The target is ribonuclease P from Clostridium.

Target sequence: MRTIYKNPKELGACLRDIVDLYRDDLMTYEKLSDKVIKIVDSNVERFFKNGDVEIKIANILEEDRIAIIKDILDKNN

Starting binder sequence: DDNMTKEEKIERILELLPLAIKQAEKEKVYDLKNGAINVYKEIKTGTAQSLKNALIAMMVAYLDAVDEVSEEVQSIMFEILENAREFMQ

Here is the predicted structure of the unmutated complex.
């Protein structure tokens, strides 16, 4: 599984783009959920800082996409 | 950093697309390779709408495989897509 990202800009852009595909009906919720879980689980220390989304990633995703991602992660433990 | 004109962004995409095509072929990610070839063609001969459609198709092909491709493909595609944002609206 090759979902490790070197820098927060690339990680943030990837997550933003897959959420946007889902919002545009170009990716199913099930596929979005699977990719979000795999990508975040492989990058926990870059995605989360001090119990919250890392600032550079949060700025890229914005609140509405973060809410979608957090809901996915909460439902899938 | 984001002071590039539309023409400069297109030139950067054209510079990066052959690298993406070559690496996607090496990794046997053929939907991405073919999507990148089609973007290249549409930049040269297409309309604004056909370029937008080709860019979206390439992005879908890439993101469908994003958890399976190398870090090299990810980095090349990141830069292509950042330059392509305004053409995809």

All structures and effects on binding described here are computed predictions, not measurements.

## Mutant 1: D67I

Binder Asp67, on helix 3, forms salt bridges with target Lys35 and Lys38 but lies near the target's negative Asp34. Would you expect D67I to destabilise the binder–target complex?

Prediction: No, the complex is likely stabilised. Ile67 rests against target Lys38 and Ile39. Nonpolar contact and relief from charge repulsion probably outweigh the lost salt bridges. This mutant becomes the best design so far, on which the next swap is made and judged.

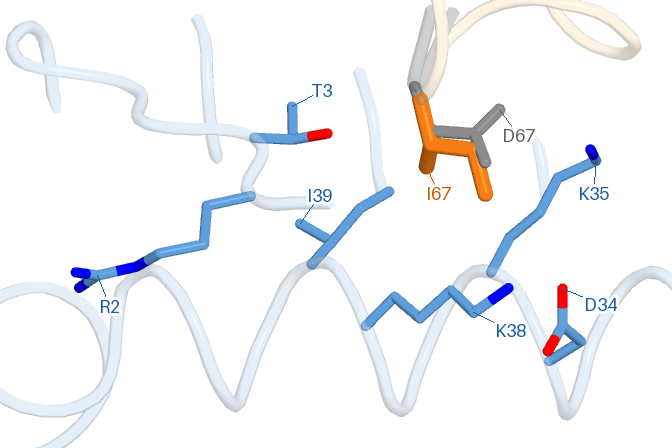
D67I, with the old side chain in gray, the new one in orange, and target residues including Asp34, Lys35, Lys38 and Ile39 in blue. Each close-up shows one of several predicted models, with close polar atoms joined by dashes; the text follows the consensus of the predictions, so the two can differ.

## Mutant 2: T45S

Binder Thr45, on helix 2, makes no lasting contact with the target. Is T45S a gain, a loss, or neutral for binding?

Prediction: Neutral. Ser45 also stays clear of the target, which may be why the missing methyl group matters little. A hydrogen bond from binder Ser75 to target Glu10 disappears at no evident cost. Thr45 is kept.

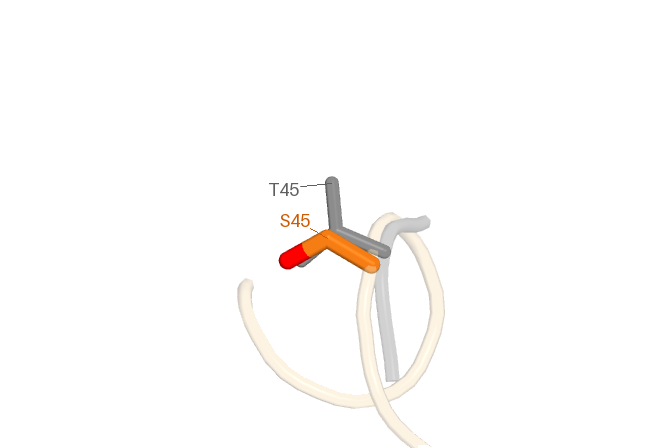
T45S, with no target residue near enough to be drawn.

## Mutant 3: I67F

Binder Ile67 lies against target Lys38 and Ile39. Is the I67F mutant a stronger binder?

Prediction: No, it binds about as well. Phe67 touches target Thr3, Lys35, Lys38 and Ile39. Binder Met59, Tyr62 and Leu63 gain contacts with target Asp17, Tyr5 and Lys35, respectively. However, binder Val60 leaves target Leu26, and binder Asp64 loses its bonds to target Lys31 and Lys35. The ring seems to trade one set of contacts for another, and Ile67 stays.

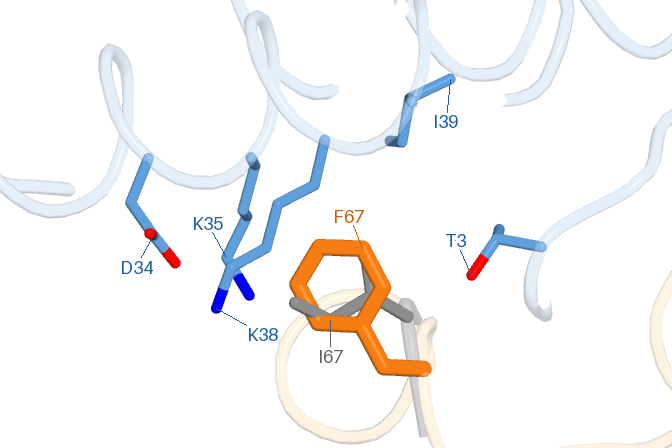
I67F among target Thr3, Asp34, Lys35, Lys38 and Ile39.

## Mutant 4: I56L

Binder Ile56, on helix 3, only grazes target Leu26. In what direction, if any, would I56L move binding?

Prediction: No direction; it stays put. Leu56 settles more fully against target Leu26, but rearranging a nonpolar side chain of the same size apparently adds little here. The swap is not carried forward.

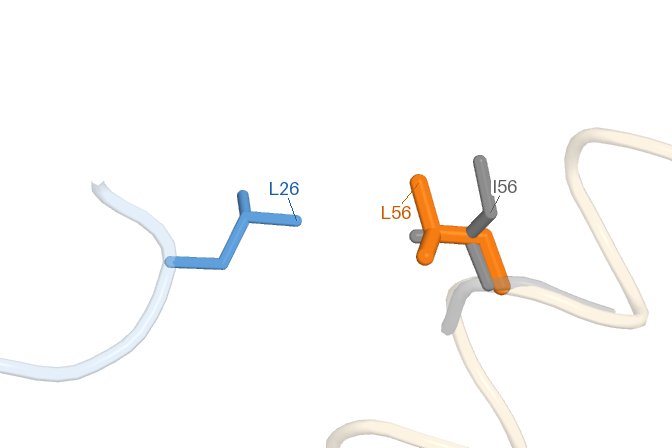
I56L beside target Leu26.

## Mutant 5: D64N

Binder Asp64, on helix 3, has a salt bridge with target Lys31 and a backbone hydrogen bond to target Lys35. Is binding enhanced by D64N?

Prediction: No, it is essentially unaltered. Asn64 keeps the hydrogen bond and gives up the salt bridge, suggesting that the charge is dispensable when the side chain's size is preserved. Asp64 remains.

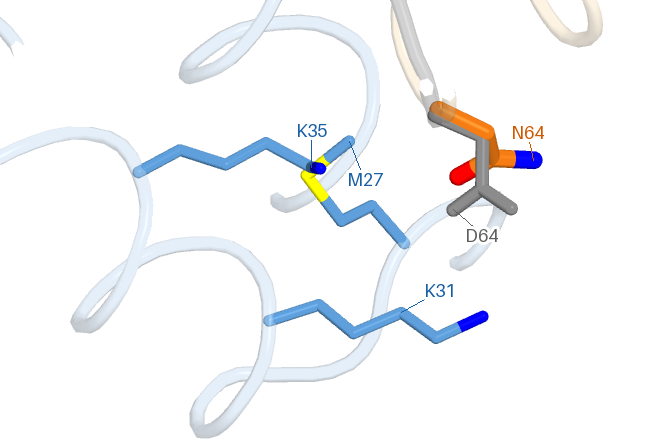
D64N with target Met27, Lys31 and Lys35.

## Mutant 6: L81H

Binder Leu81, on helix 4, brushes target Asp17. Is L81H favourable or unfavourable for binding?

Prediction: Unfavourable. His81 forms a hydrogen bond with target Asp17, so the contacts alone do not explain the loss. The bond may fail to repay the cost of stripping water from two polar groups. Leu81 is kept.

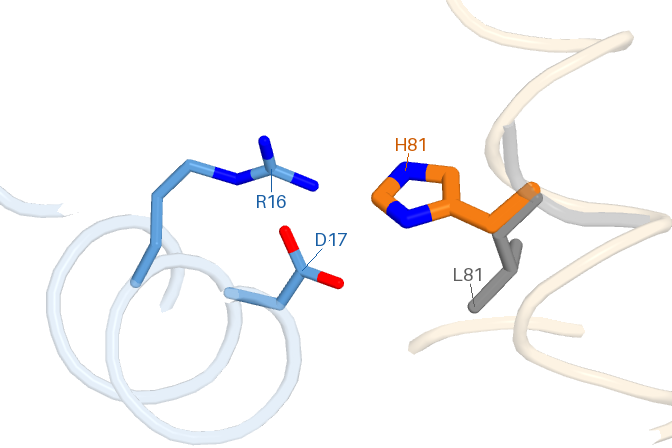
L81H near target Arg16 and Asp17.

## Mutant 7: M59K

Binder Met59, on helix 3, makes only glancing contact with target Leu21. Would you expect M59K to destabilise the complex?

Prediction: No, the complex is likely stabilised. Lys59 lies against both Asp17 and Leu21 of the target. Its hydrocarbon stem plausibly suits the leucine while its positive tip complements the aspartate, although no salt bridge appears in this structure. The best design so far is now D67I+M59K.

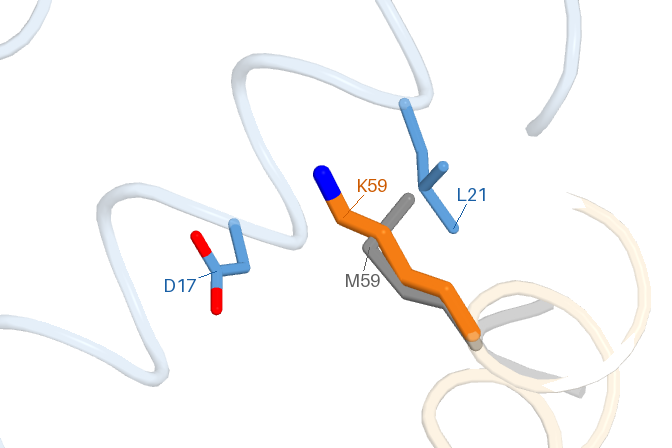
M59K alongside target Asp17 and Leu21.

## Mutant 8: F78A

Binder Phe78, on helix 4, sits against target Lys9, Glu10 and Ala13. Would you label F78A a gain, a loss, or neutral for binding?

Prediction: A large loss. Ala78 holds no persistent contact with the target. Binder Val66 also parts from target Cys14, and binder Ser75 from target Glu10. The ring probably covers a stretch of target helix that a methyl group cannot, helping to seat its neighbours too. Phe78 stays.

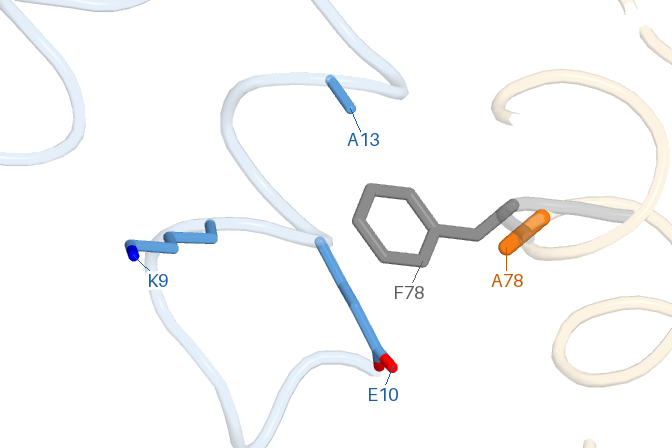
F78A facing target Lys9, Glu10 and Ala13.

## Mutant 9: I67D

In the best design so far, binder Ile67 touches target Met1, Lys38 and Ile39 and has a backbone hydrogen bond to target Thr3. Is the I67D mutant a stronger binder?

Prediction: No, it is a weaker binder. Asp67 recovers the salt bridges with target Lys35 and Lys38, but again sits near target Asp34 and gives up the nonpolar contacts. This supports the inference that the site prefers a hydrophobic residue despite its lysines. Ile67 is retained.

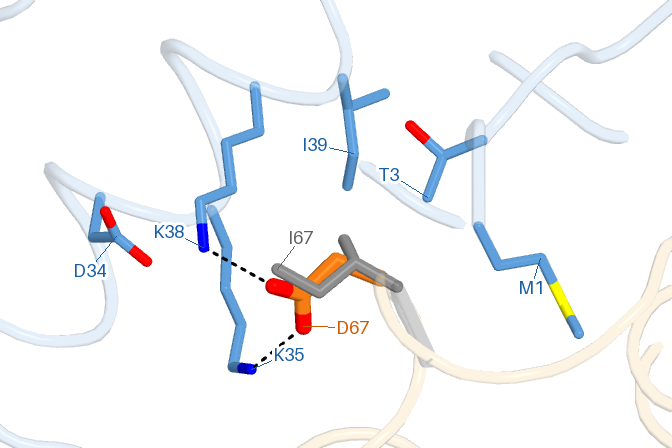
I67D with target Met1, Thr3, Asp34, Lys35, Lys38 and Ile39.

## Mutant 10: R85Y

Binder Arg85, on helix 4, forms a salt bridge with target Asp17 and leans on target Arg16 despite their shared charge. In what direction, if any, would R85Y move binding?

Prediction: Downward. Tyr85 finds no stable partner on the target. The salt bridge and packing of arginine seem to be worth more than relief from like charges, even though binder Glu82 also ceases to lie near target Asp17. Arg85 stays.

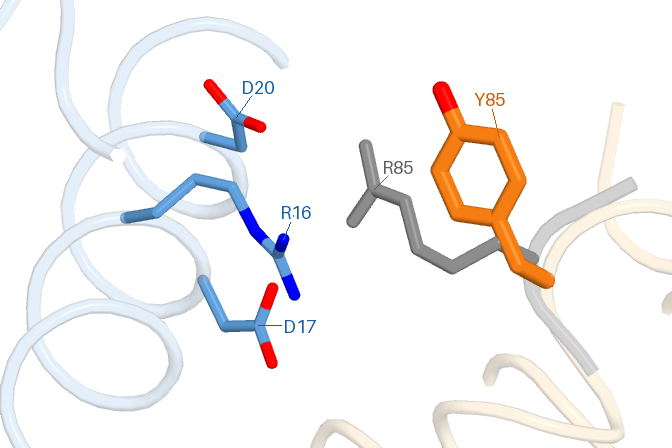
R85Y near target Arg16, Asp17 and Asp20.

## Mutant 11: Y62I

Binder Tyr62, on helix 3, has only marginal contact with target Tyr5. Is binding enhanced by Y62I?

Prediction: No, it is greatly diminished. Ile62 does not engage the target, and binder Val66, Ser75 and Phe78 lose contacts with target Cys14, Glu10 and Lys9, respectively. The tyrosine's own light contact hardly explains so large a drop; it may instead brace the surrounding parts of helices 3 and 4. Tyr62 is kept.

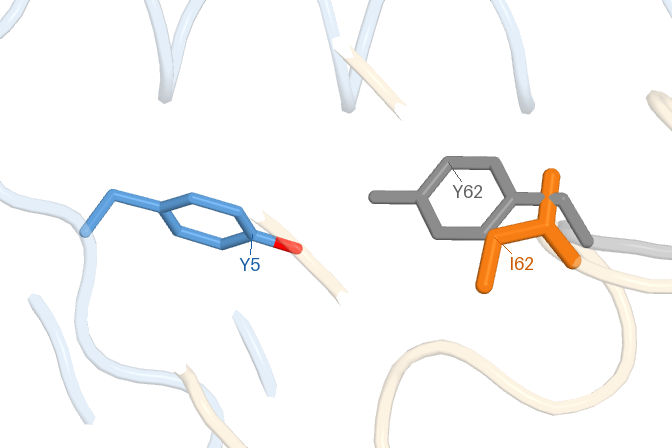
Y62I beside target Tyr5.

## Mutant 12: L63K

Binder Leu63, on helix 3, nestles against target Asp17, Ile18 and Leu21. Is L63K favourable or unfavourable for binding?

Prediction: Strongly unfavourable. The mutant cannot be placed reliably on the target, so its contacts are unknown. A likely cause is the burial of a charge against target Ile18 and Leu21, which the nearby aspartate would not offset. Leu63 remains.

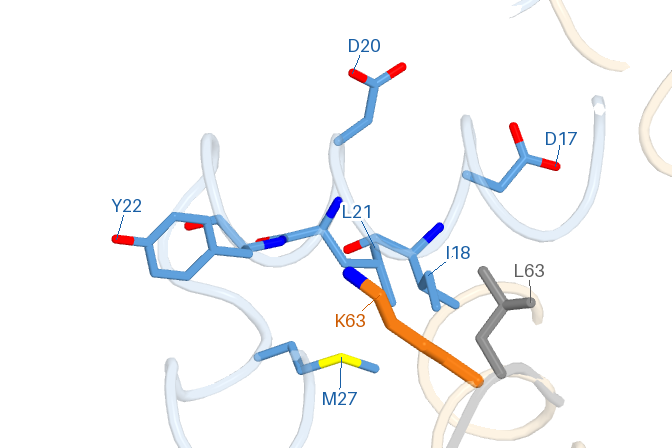
L63K laid onto the earlier design's pose, with target residues including Asp17, Ile18 and Leu21.

## Mutant 13: E82H

Binder Glu82, on helix 4, forms a salt bridge with target Arg16 while lying near the negative target Asp17. Would you expect E82H to destabilise the complex?

Prediction: Yes, the complex is likely destabilised. His82 makes no consistent contact with the target. Shorter in reach and mostly uncharged, histidine presumably cannot replace the attraction to the arginine. Glu82 stays.

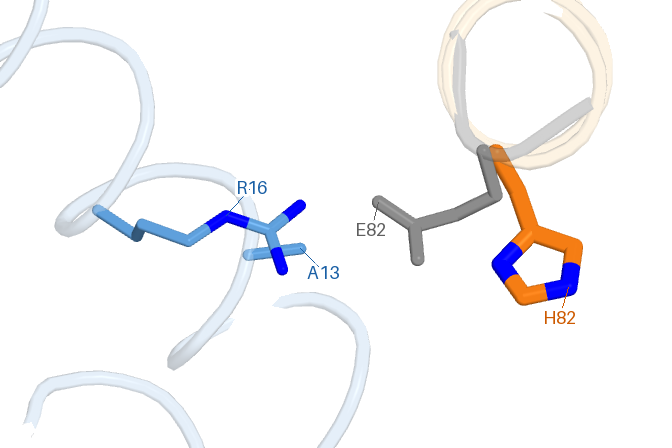
E82H with target Ala13 and Arg16.

## Mutant 14: R85E

Binder Arg85 meets both the positive Arg16 and the negative Asp17 of the target. Is R85E a gain, a loss, or neutral for binding?

Prediction: A loss. Glu85 engages neither residue. Among other shifts, binder Lys59 gains a salt bridge with target Asp17 but leaves target Leu21, and binder Ser75 loses its hydrogen bond to target Glu10. As with tyrosine, losing arginine's salt bridge and packing is the probable cause. Arg85 is retained.

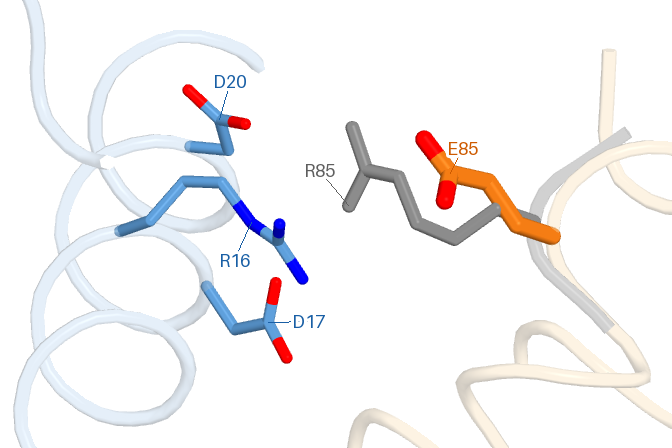
R85E opposite target Arg16, Asp17 and Asp20.

## Mutant 15: D64Q

In the best design so far, binder Asp64 contacts the target through a backbone hydrogen bond to target Lys35. Is the D64Q mutant a stronger binder?

Prediction: No, it binds more weakly. Gln64 keeps the same bond, so the contacts offer no explanation. Since uncharged asparagine is tolerated in an earlier design, glutamine's extra length is a likelier cause than the missing charge. Asp64 stays.

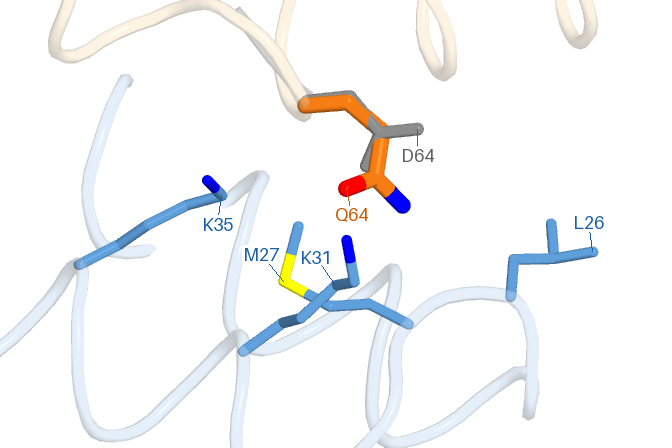
D64Q among target Leu26, Met27, Lys31 and Lys35.

## Mutant 16: Q74R

Binder Gln74, on helix 4, rests on Tyr5 in the target's N-terminal loop. In what direction, if any, would Q74R move binding?

Prediction: Upward. Arg74 touches target Thr3 as well as Tyr5 and forms a hydrogen bond to the backbone of target Ile4. Its length and hydrogen-bond donors probably give it a better hold on the loop, although binder Val66 loses contact with target Cys14. The best design so far becomes D67I+M59K+Q74R.

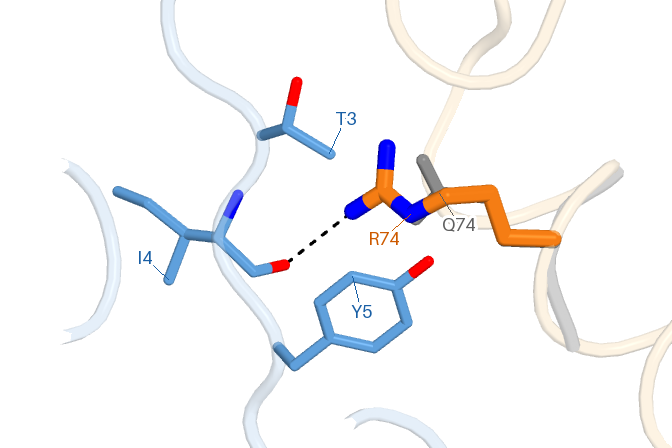
Q74R beside target Thr3, Ile4 and Tyr5.

## Mutant 17: R74M

Binder Arg74 lies along target Thr3 and Tyr5 and bonds to the backbone of target Ile4. Is binding enhanced by R74M?

Prediction: No, it is diminished. Met74 keeps only the contact with target Tyr5. Methionine is long and flexible, but its side chain cannot donate a hydrogen bond, which suggests that arginine's polar tip matters. Arg74 is kept.

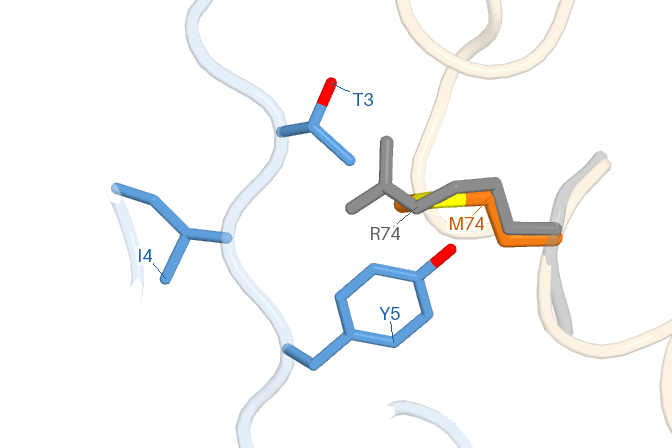
R74M with target Thr3, Ile4 and Tyr5.

## Mutant 18: R74T

Binder Arg74, which spans target Thr3, Ile4 and Tyr5, is swapped for threonine. Is R74T favourable or unfavourable for binding?

Prediction: Unfavourable. Thr74 just skims target Tyr5 and appears too short to reach the loop's backbone. A new contact between binder Ile67 and target Thr3 does not make up the difference. Arg74 stays.

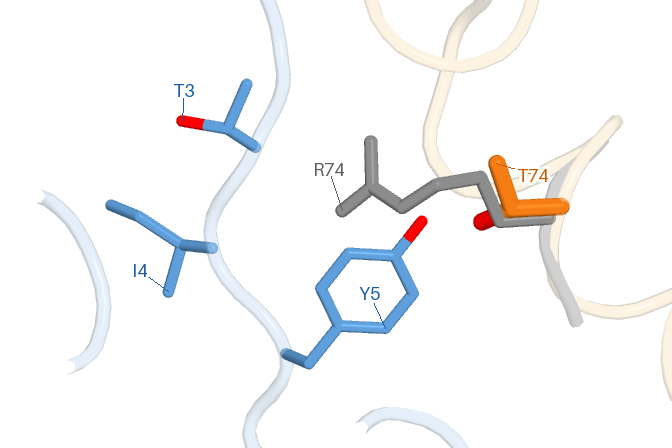
R74T near target Thr3, Ile4 and Tyr5.

## The resulting design

The best design overall is D67I+M59K+Q74R. It is predicted to bind far better than the starting design, and its interface is modelled with confidence.

Final binder sequence: DDNMTKEEKIERILELLPLAIKQAEKEKVYDLKNGAINVYKEIKTGTAQSLKNALIAMKVAYLDAVIEVSEEVRSIMFEILENAREFMQ

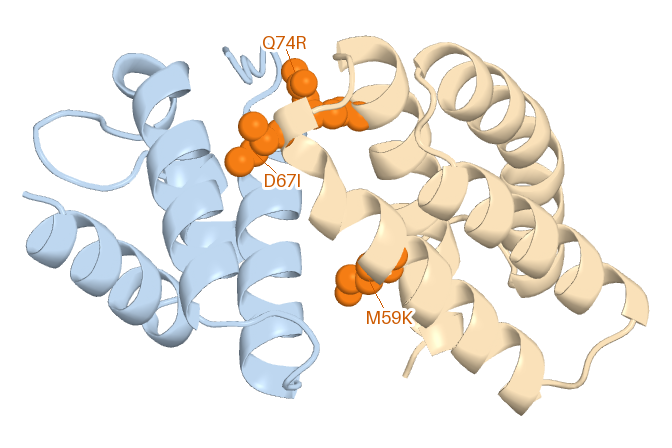
The whole final complex, with the target in pale blue, the binder in pale orange and the side chains changed by D67I+M59K+Q74R as orange spheres.

## What this target wants

The predictions favour an interface carried by binder helices 3 and 4. On helix 3, they favour nonpolar Leu63 against target Ile18 and Leu21, lysine at position 59 beside target Asp17 and Leu21, and a hydrophobic residue at position 67 against target Lys38, where isoleucine and phenylalanine do about equally well. Binder Tyr62 is worth keeping despite its slight direct contact.

On helix 4, they favour arginine at position 74 to reach the backbone of the target's N-terminal loop, and the bulky ring of Phe78 over target Lys9, Glu10 and Ala13. They also favour complementary charges, with binder Glu82 meeting target Arg16 and binder Arg85 meeting target Asp17.

The conservative binder swaps T45S, I56L and D64N make little predicted difference. The predictions argue most strongly against shrinking Phe78 to alanine, replacing Tyr62 with isoleucine or putting lysine at position 63. They also disfavour aspartate at 67, glutamine at 64, histidine at 81, methionine or threonine in place of Arg74, and swaps that break the salt bridges at 82 and 85.